Changing a minibinder against TfoX, side chain by side chain

The target is the competence protein TfoX from Hyphomicrobiales. Its site mixes aromatic rings, methionines and a greasy stretch of helix with lysines, arginines and hydroxyl groups. A binder must cover the nonpolar parts while paying for any water it strips from the polar ones.

Target sequence: MDEDFLRDLFAGAGSLSFRKMFGGLGIYADGMIFAVILKDELMLKGDEHCSEYYEAAGMTRWTYNNSKSGKKVLMPYWSAPEQATESAEEMAPFARQAFNAALRARKACANVLSGR

Starting binder, 65 residues in three helices: GENDKEIEKQAKQIEKLMDDEDMLEFVMDMLVTLIKKAKDKKLIKKLKKLLKKAFKKYEKFIAKQ

This is the structural model for those sequences.
């Protein structure tokens, strides 16, 4: 997936920026990461507010296998549904969930860093 | 609680990822999630220390870019 495709797909999120990360691509809106591409799979950020909605749509959560420990880590990203990658209109409700999760994560992180 | 025991297990795995600069964005995201879920005050304090540590590493990493 190239950057022009992603800008069209996430048109409702405004101006996007991209950053290489861990063999993939981080997708940012308003300075917040809300999606990633890993091994050509588009994944959307989520949290406890998103998980029921995402899983009802058939999305699966990324489980990272830590080869050093042999343990699994649940990552806060879910695979985007195939139908959502077909158009901006199909993606929009999922992108909204992902962006709201990103906003919540940013606010929570800022609160911790301020020393509260 | 049983929830906090699982959070402690996840925090140990996340801490091992902090040495990978490419994972630091994910590490911070995961720690924020665990801080929201944790109930034990000692555990919350530990998780907050880890988040601050990860953020310092992240700042150093992006300053090199």
């Amino acid at each position: 997936m190239d950057e022009d495709f992603l800008r069209d797909l996430f048109a409702g999120a405004g101006s996007l920026s991209f950053r290489k990360m861990f063999g993939g691509l981080g997708i940012y809106a308003d300075g917040m990461i809300f999606a990633v591409i890993l091994k050509d799979e588009l994944m959307l950020k989520g949290d406890e507010h998103c998980s029921e909605y995402y899983e009802a749509a058939g999305m699966t959560r990324w489980t990272y296998n830590n080869s050093k420990s042999g343990k699994k880590v649940l990552m806060p990203y879910w695979s985007a549904p195939e139908q959502a990658t077909e158009s901006a209109e199909e993606m929009a409700p999922f992108a909204r969930q992902a962006f709201n999760a990103a906003l919540r994560a940013r606010k929570a992180c800022a609160n911790v860093l301020s020393g509260r | 609680g049983e929830n906090d025991k699982e959070i402690e297990k996840q925090a140990k795995q996340i801490e091992k990822l902090m040495d990978d600069e490419d994972m630091l964005e994910f590490v911070m995201d995961m720690l924020v999630t665990l801080i929201k879920k944790a109930k034990d005050k000692k555990l919350i304090k530990k998780l907050k220390k880890l988040l601050k540590k990860a953020f310092k590493k992240y700042e150093k990493f992006i300053a090199k870019q």

All structures and binding outcomes here are computed predictions, and none is an experimental measurement. Each design is made from the parent, meaning the best design so far, and compared with it. Changes always refer to the binder.

We begin with Q13D, in helix 1, where the glutamine hydrogen-bonds to target S69 and touches K71. The variant is predicted to bind about as well as the parent, which stays. Aspartate keeps the K71 contact without the hydrogen bond, suggesting that this bond contributes little.

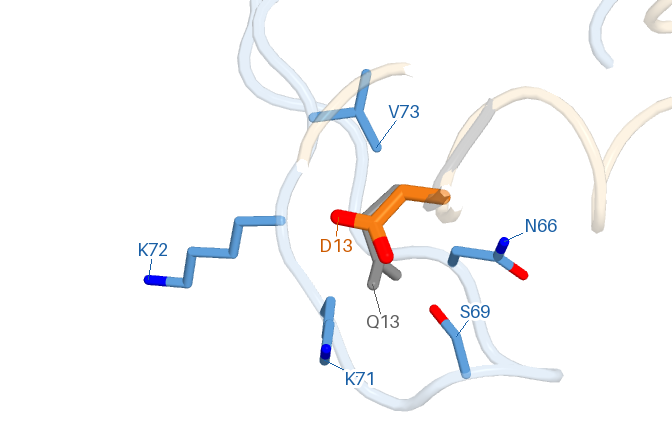
Q13D near target S69 and K71, with the old side chain gray, the new one orange and target residues blue. The close-ups each come from a single predicted structure, whose polar contacts are dashed; only those that persist from model to model count as bonds in the text.

E25L changes a helix 2 glutamate that lies against target M21, Y28 and I33 and hydrogen-bonds to Y28. It greatly loosens the predicted grip, and no reliable binding arrangement emerges. Leucine might seem to suit those neighbours, but it cannot replace the carboxylate's polar interactions.

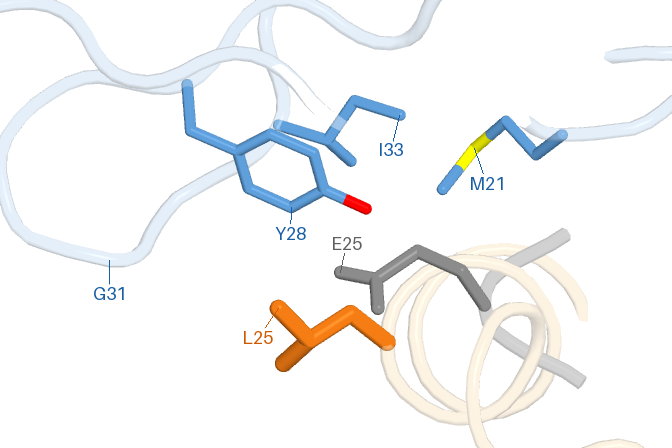
E25L beside target M21, Y28 and I33.

In helix 3, K48L replaces a lysine that touches target V112 and hydrogen-bonds to the backbone of R116. The prediction is reduced affinity. Leucine retains the V112 contact and binder V32 and I35 gain others, but these apparently do not repay the lost bond.

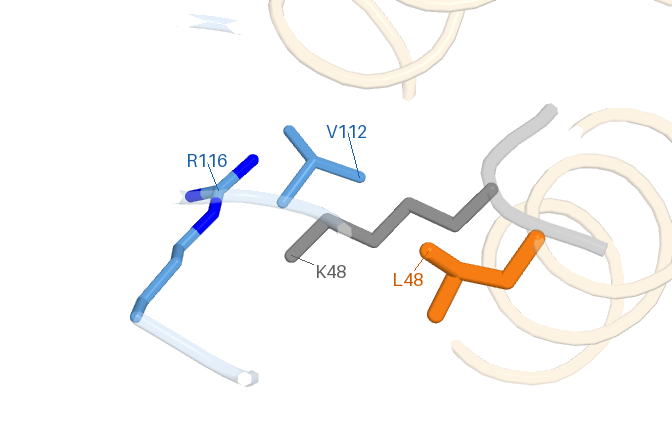
K48L beside target V112 and R116.

Q13Y and E25F together put rings in place of the hydrogen-bonding partners of target S69 and Y28. This variant is a far worse predicted binder, with no dependable placement on the target. Losing the glutamate could suffice, given E25L, though the two changes cannot be separated.

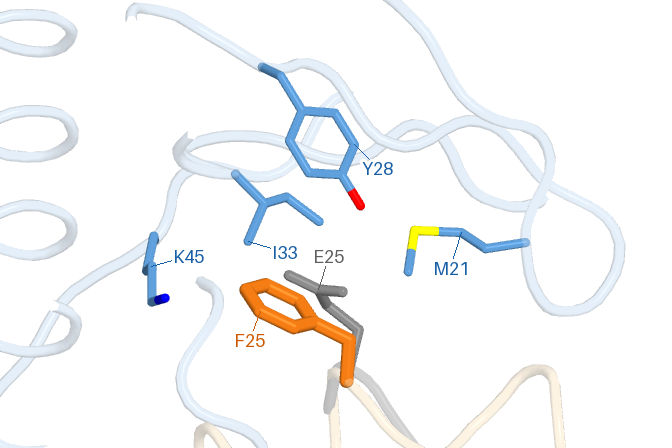
E25F near target M21, Y28 and I33, with the variant laid onto the earlier design's pose.

D22L replaces a helix 2 aspartate resting against target F22. The modelled grip is essentially unchanged, so the parent stays. Leucine touches both M21 and F22 of the target, and the extra nonpolar contact may just offset whatever the charge supplied.

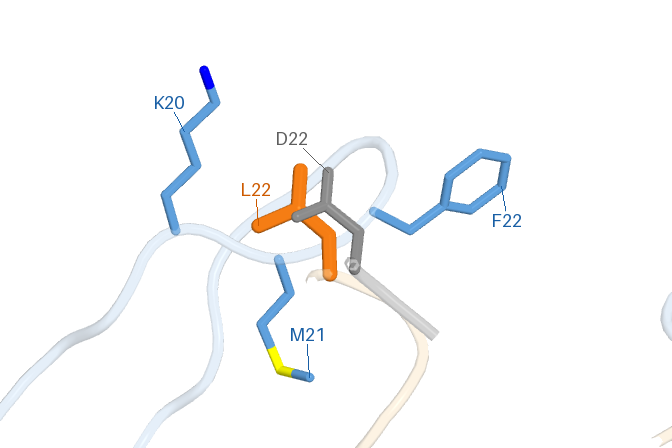
D22L beside target M21 and F22.

Next door, M23F changes a methionine that also touches target F22. It is predicted to enhance affinity and becomes the parent. The binder settles into a new position, with the ring against target F22, Y64 and M75, while binder L51 reaches target L113. A broad, rigid ring probably fills this hydrophobic patch better than a flexible chain.

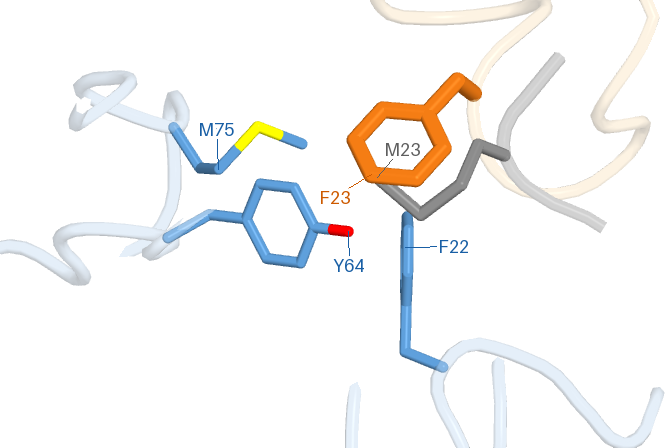
M23F among target F22, Y64 and M75.

Q10E and Q13N change two helix 1 glutamines, neither in steady contact with the target in this parent. The pair gives a better predicted binder, and both are carried forward. E10 still has no lasting partner and N13 only grazes target K71, so the contacts explain neither the gain nor which change supplies it.

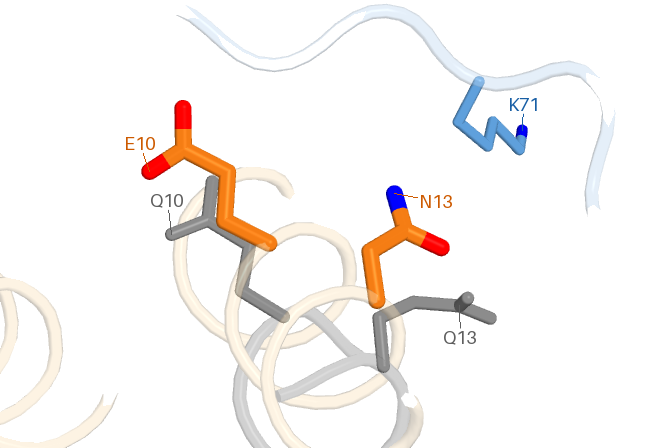
Q10E and Q13N, with target K71.

F23Y adds a hydroxyl to the ring lying among target F22, Y64 and M75. The computed grip weakens sharply. Tyrosine keeps F22 and Y64 but loses M75 as the binder moves. The patch seems to have little room for the hydroxyl, or no way to satisfy it.

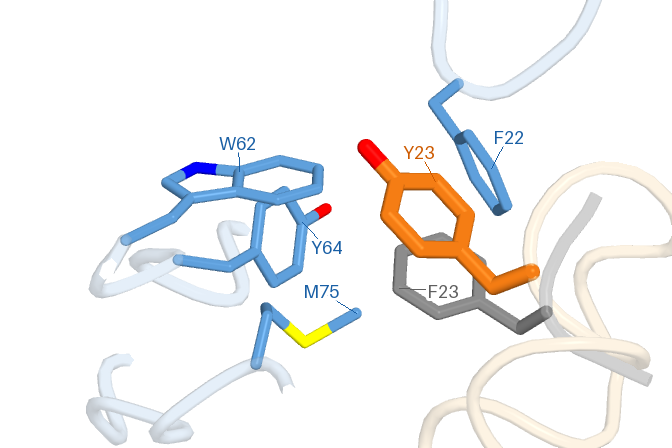
F23Y among target F22, Y64 and M75.

D22I replaces the aspartate, which in this parent touches target M21 and F22 and hydrogen-bonds to the F22 backbone. Predicted affinity falls steeply. Isoleucine only brushes target M21, F22 and L38, and the displaced binder loses the contact between its F23 and target F22. The hydrogen bond may hold that ring in register.

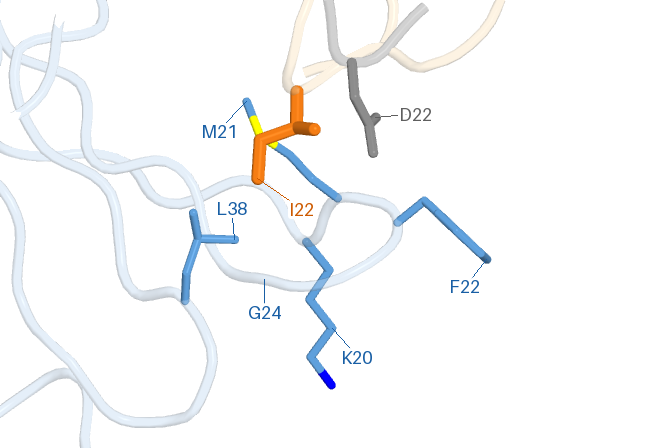
D22I near target M21, F22 and L38.

E25V and I35L change helix 2 residues that now touch target I33 and V112, respectively. The variant is expected to bind far worse than the parent. Both contacts survive, but the binder shifts and its L51 leaves target L113. Removing the glutamate is again a suspect, although I35L may share the cost.

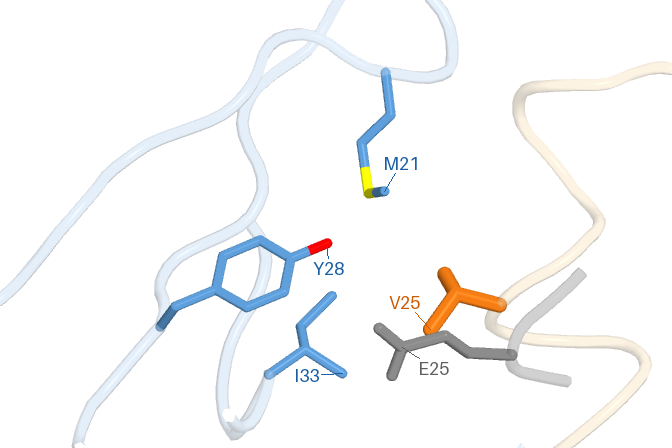
E25V near target M21, Y28 and I33.

I35F enlarges the isoleucine that touches target V112. It loosens the predicted grip. Phenylalanine still meets V112, but binder E25 loses target I33, and binder F26 loses V73 and P76. The added bulk plausibly disturbs the fit further along the helix.

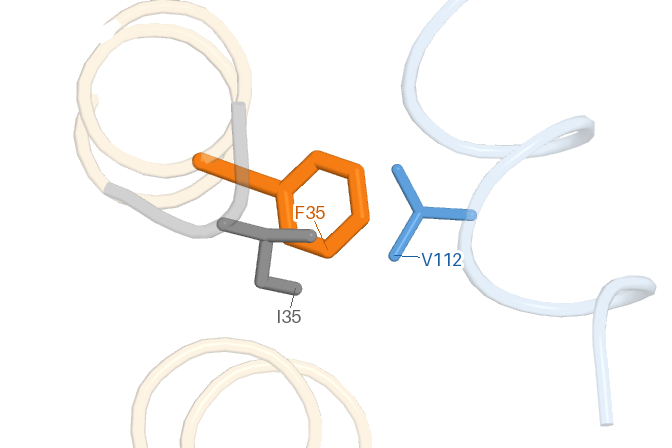
I35F beside target V112.

L17W and F23L alter a helix 1 leucine that skims target Y64 and N66, and the ring among target F22, Y64 and M75. Together they strongly reduce predicted affinity. Tryptophan meets Y64, but L23 keeps only F22, and as the binder moves its D22 loses the backbone hydrogen bond. An underfilled patch is a likely cause, though neither change is tested alone.

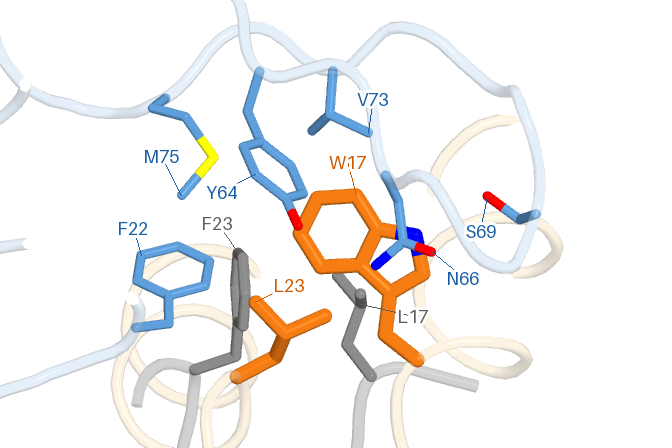
L17W and F23L near target F22, Y64, N66 and M75.

L17E puts a charge in place of that leucine at the edge of target Y64 and N66. The result is a far worse predicted binder. Glutamate gains a hydrogen bond to N66 but no longer reaches Y64. Partly burying a carboxylate may cost more than the bond returns.

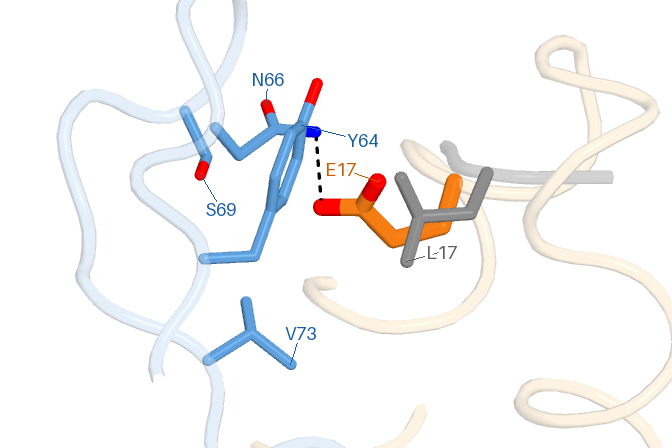
L17E beside target Y64 and N66.

E25Y replaces the glutamate against target I33 with a ring bearing a hydroxyl. The modelled grip becomes much weaker. Tyrosine makes only glancing contact with target M21, and binder I35 loses target V112. Since the other substitutes here are also uncharged, the negative charge may be what matters.

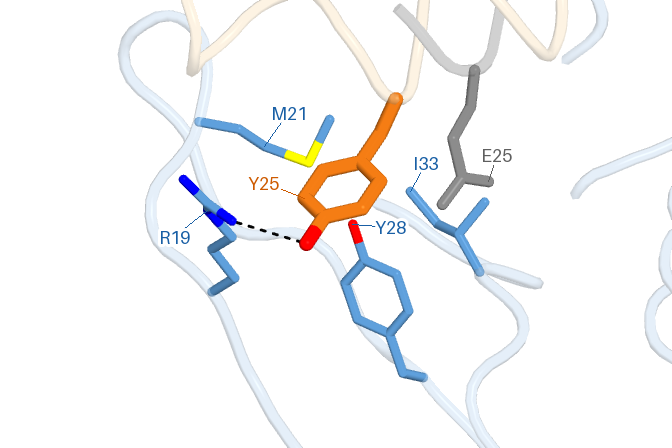
E25Y near target R19, M21, Y28 and I33.

D22L returns on the present parent, where the aspartate touches target M21 and F22 and bonds to the F22 backbone. This time it is predicted to reduce affinity greatly. Leucine moves to target L38 and W62, and binder F23 loses target F22. The earlier parent lacked both F23 and this hydrogen bond, which probably explains why the same change was harmless there.

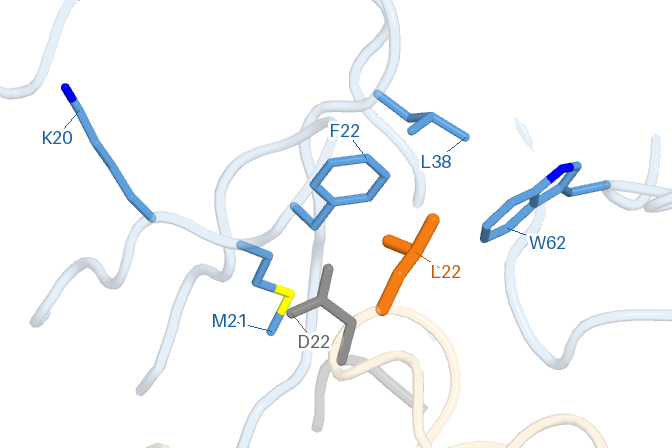
D22L near target F22, L38 and W62.

D22R reverses the charge of that same partner of target M21 and F22. The variant is a far worse binder in the prediction. Arginine touches F22 but loses M21 and the backbone bond. It cannot accept a hydrogen bond as aspartate does, and may be repelled by target R19 and K20.

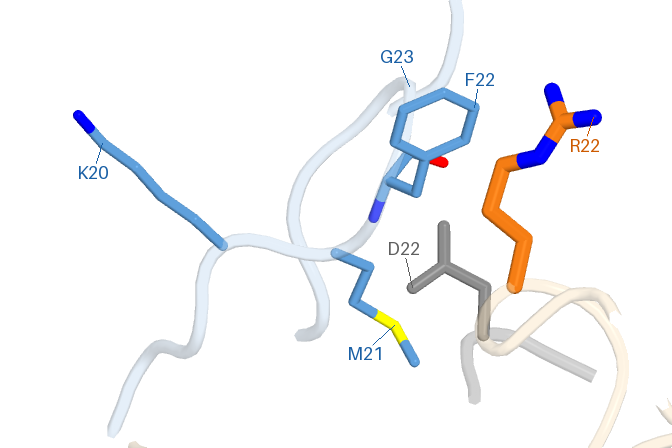
D22R near target K20, M21 and F22.

F26S trims a helix 2 phenylalanine lying against target V73, M75 and P76. It improves the predicted grip and becomes the parent. Serine keeps only P76, but binder L17 now rests on target Y64 and V73, and binder N13 on K71. Removing the ring perhaps lets helix 1 settle closer.

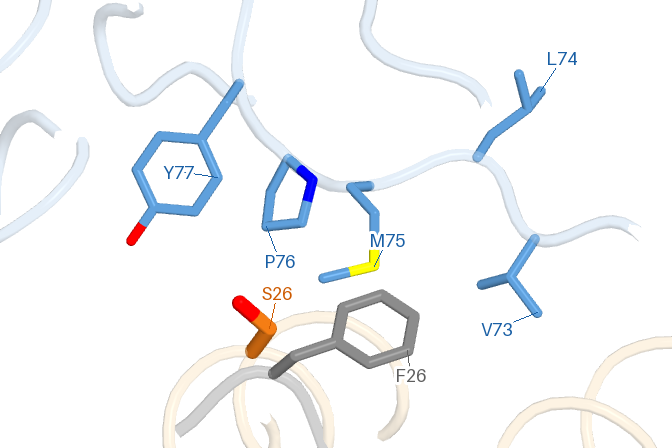
F26S beside target V73, M75 and P76.

F23Q and I35E put polar groups in place of the ring among target F22, Y64 and M75 and the isoleucine grazing target V112. Predicted affinity drops sharply, and the binder has no trustworthy placement. Both changes bring polar atoms to nonpolar surfaces, so either could be responsible.

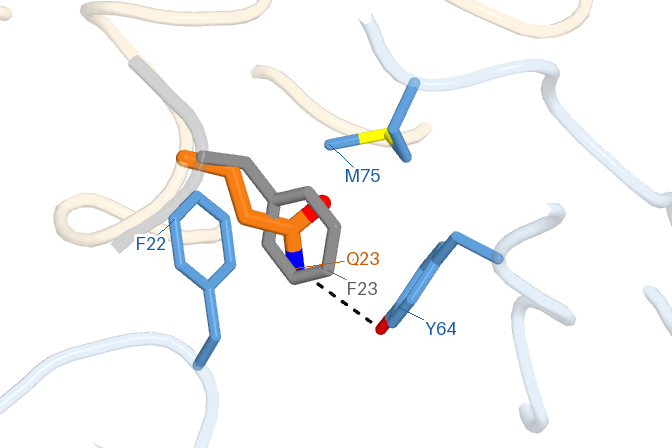
F23Q among target F22, Y64 and M75.

The best design carries Q10E, Q13N, M23F and F26S. It is predicted to bind far better than the starting binder, with a confidently modelled interface.

Final sequence: GENDKEIEKEAKNIEKLMDDEDFLESVMDMLVTLIKKAKDKKLIKKLKKLLKKAFKKYEKFIAKQ

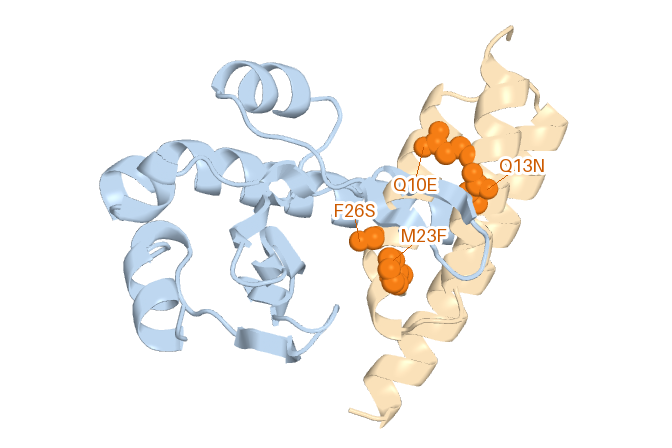
The final complex, with the target pale blue, the binder pale orange and side chains that differ from the start as orange spheres.

For this target, the predictions favor phenylalanine at binder position 23, filling the patch of target F22, Y64 and M75, with acidic residues on either side. In the final model, binder D22 bonds to the backbone of target F22, binder E25 bonds to target Y28, and both form salt bridges with target R19. Position 26 does better with a small serine than with a ring, and position 17 suits leucine against target Y64 and V73.

Binder V32, L51 and F55 cover the target helix from A108 to L113, while binder D29 and K36 pair with target K45 and E48, although none of these positions was varied. Nearby, the predictions prefer isoleucine to phenylalanine at binder position 35, and lysine to leucine at 48. They argue against a polar group at 23, a negative charge at 17, and trading either acid at 22 or 25 for a greasy side chain once F23 is in place.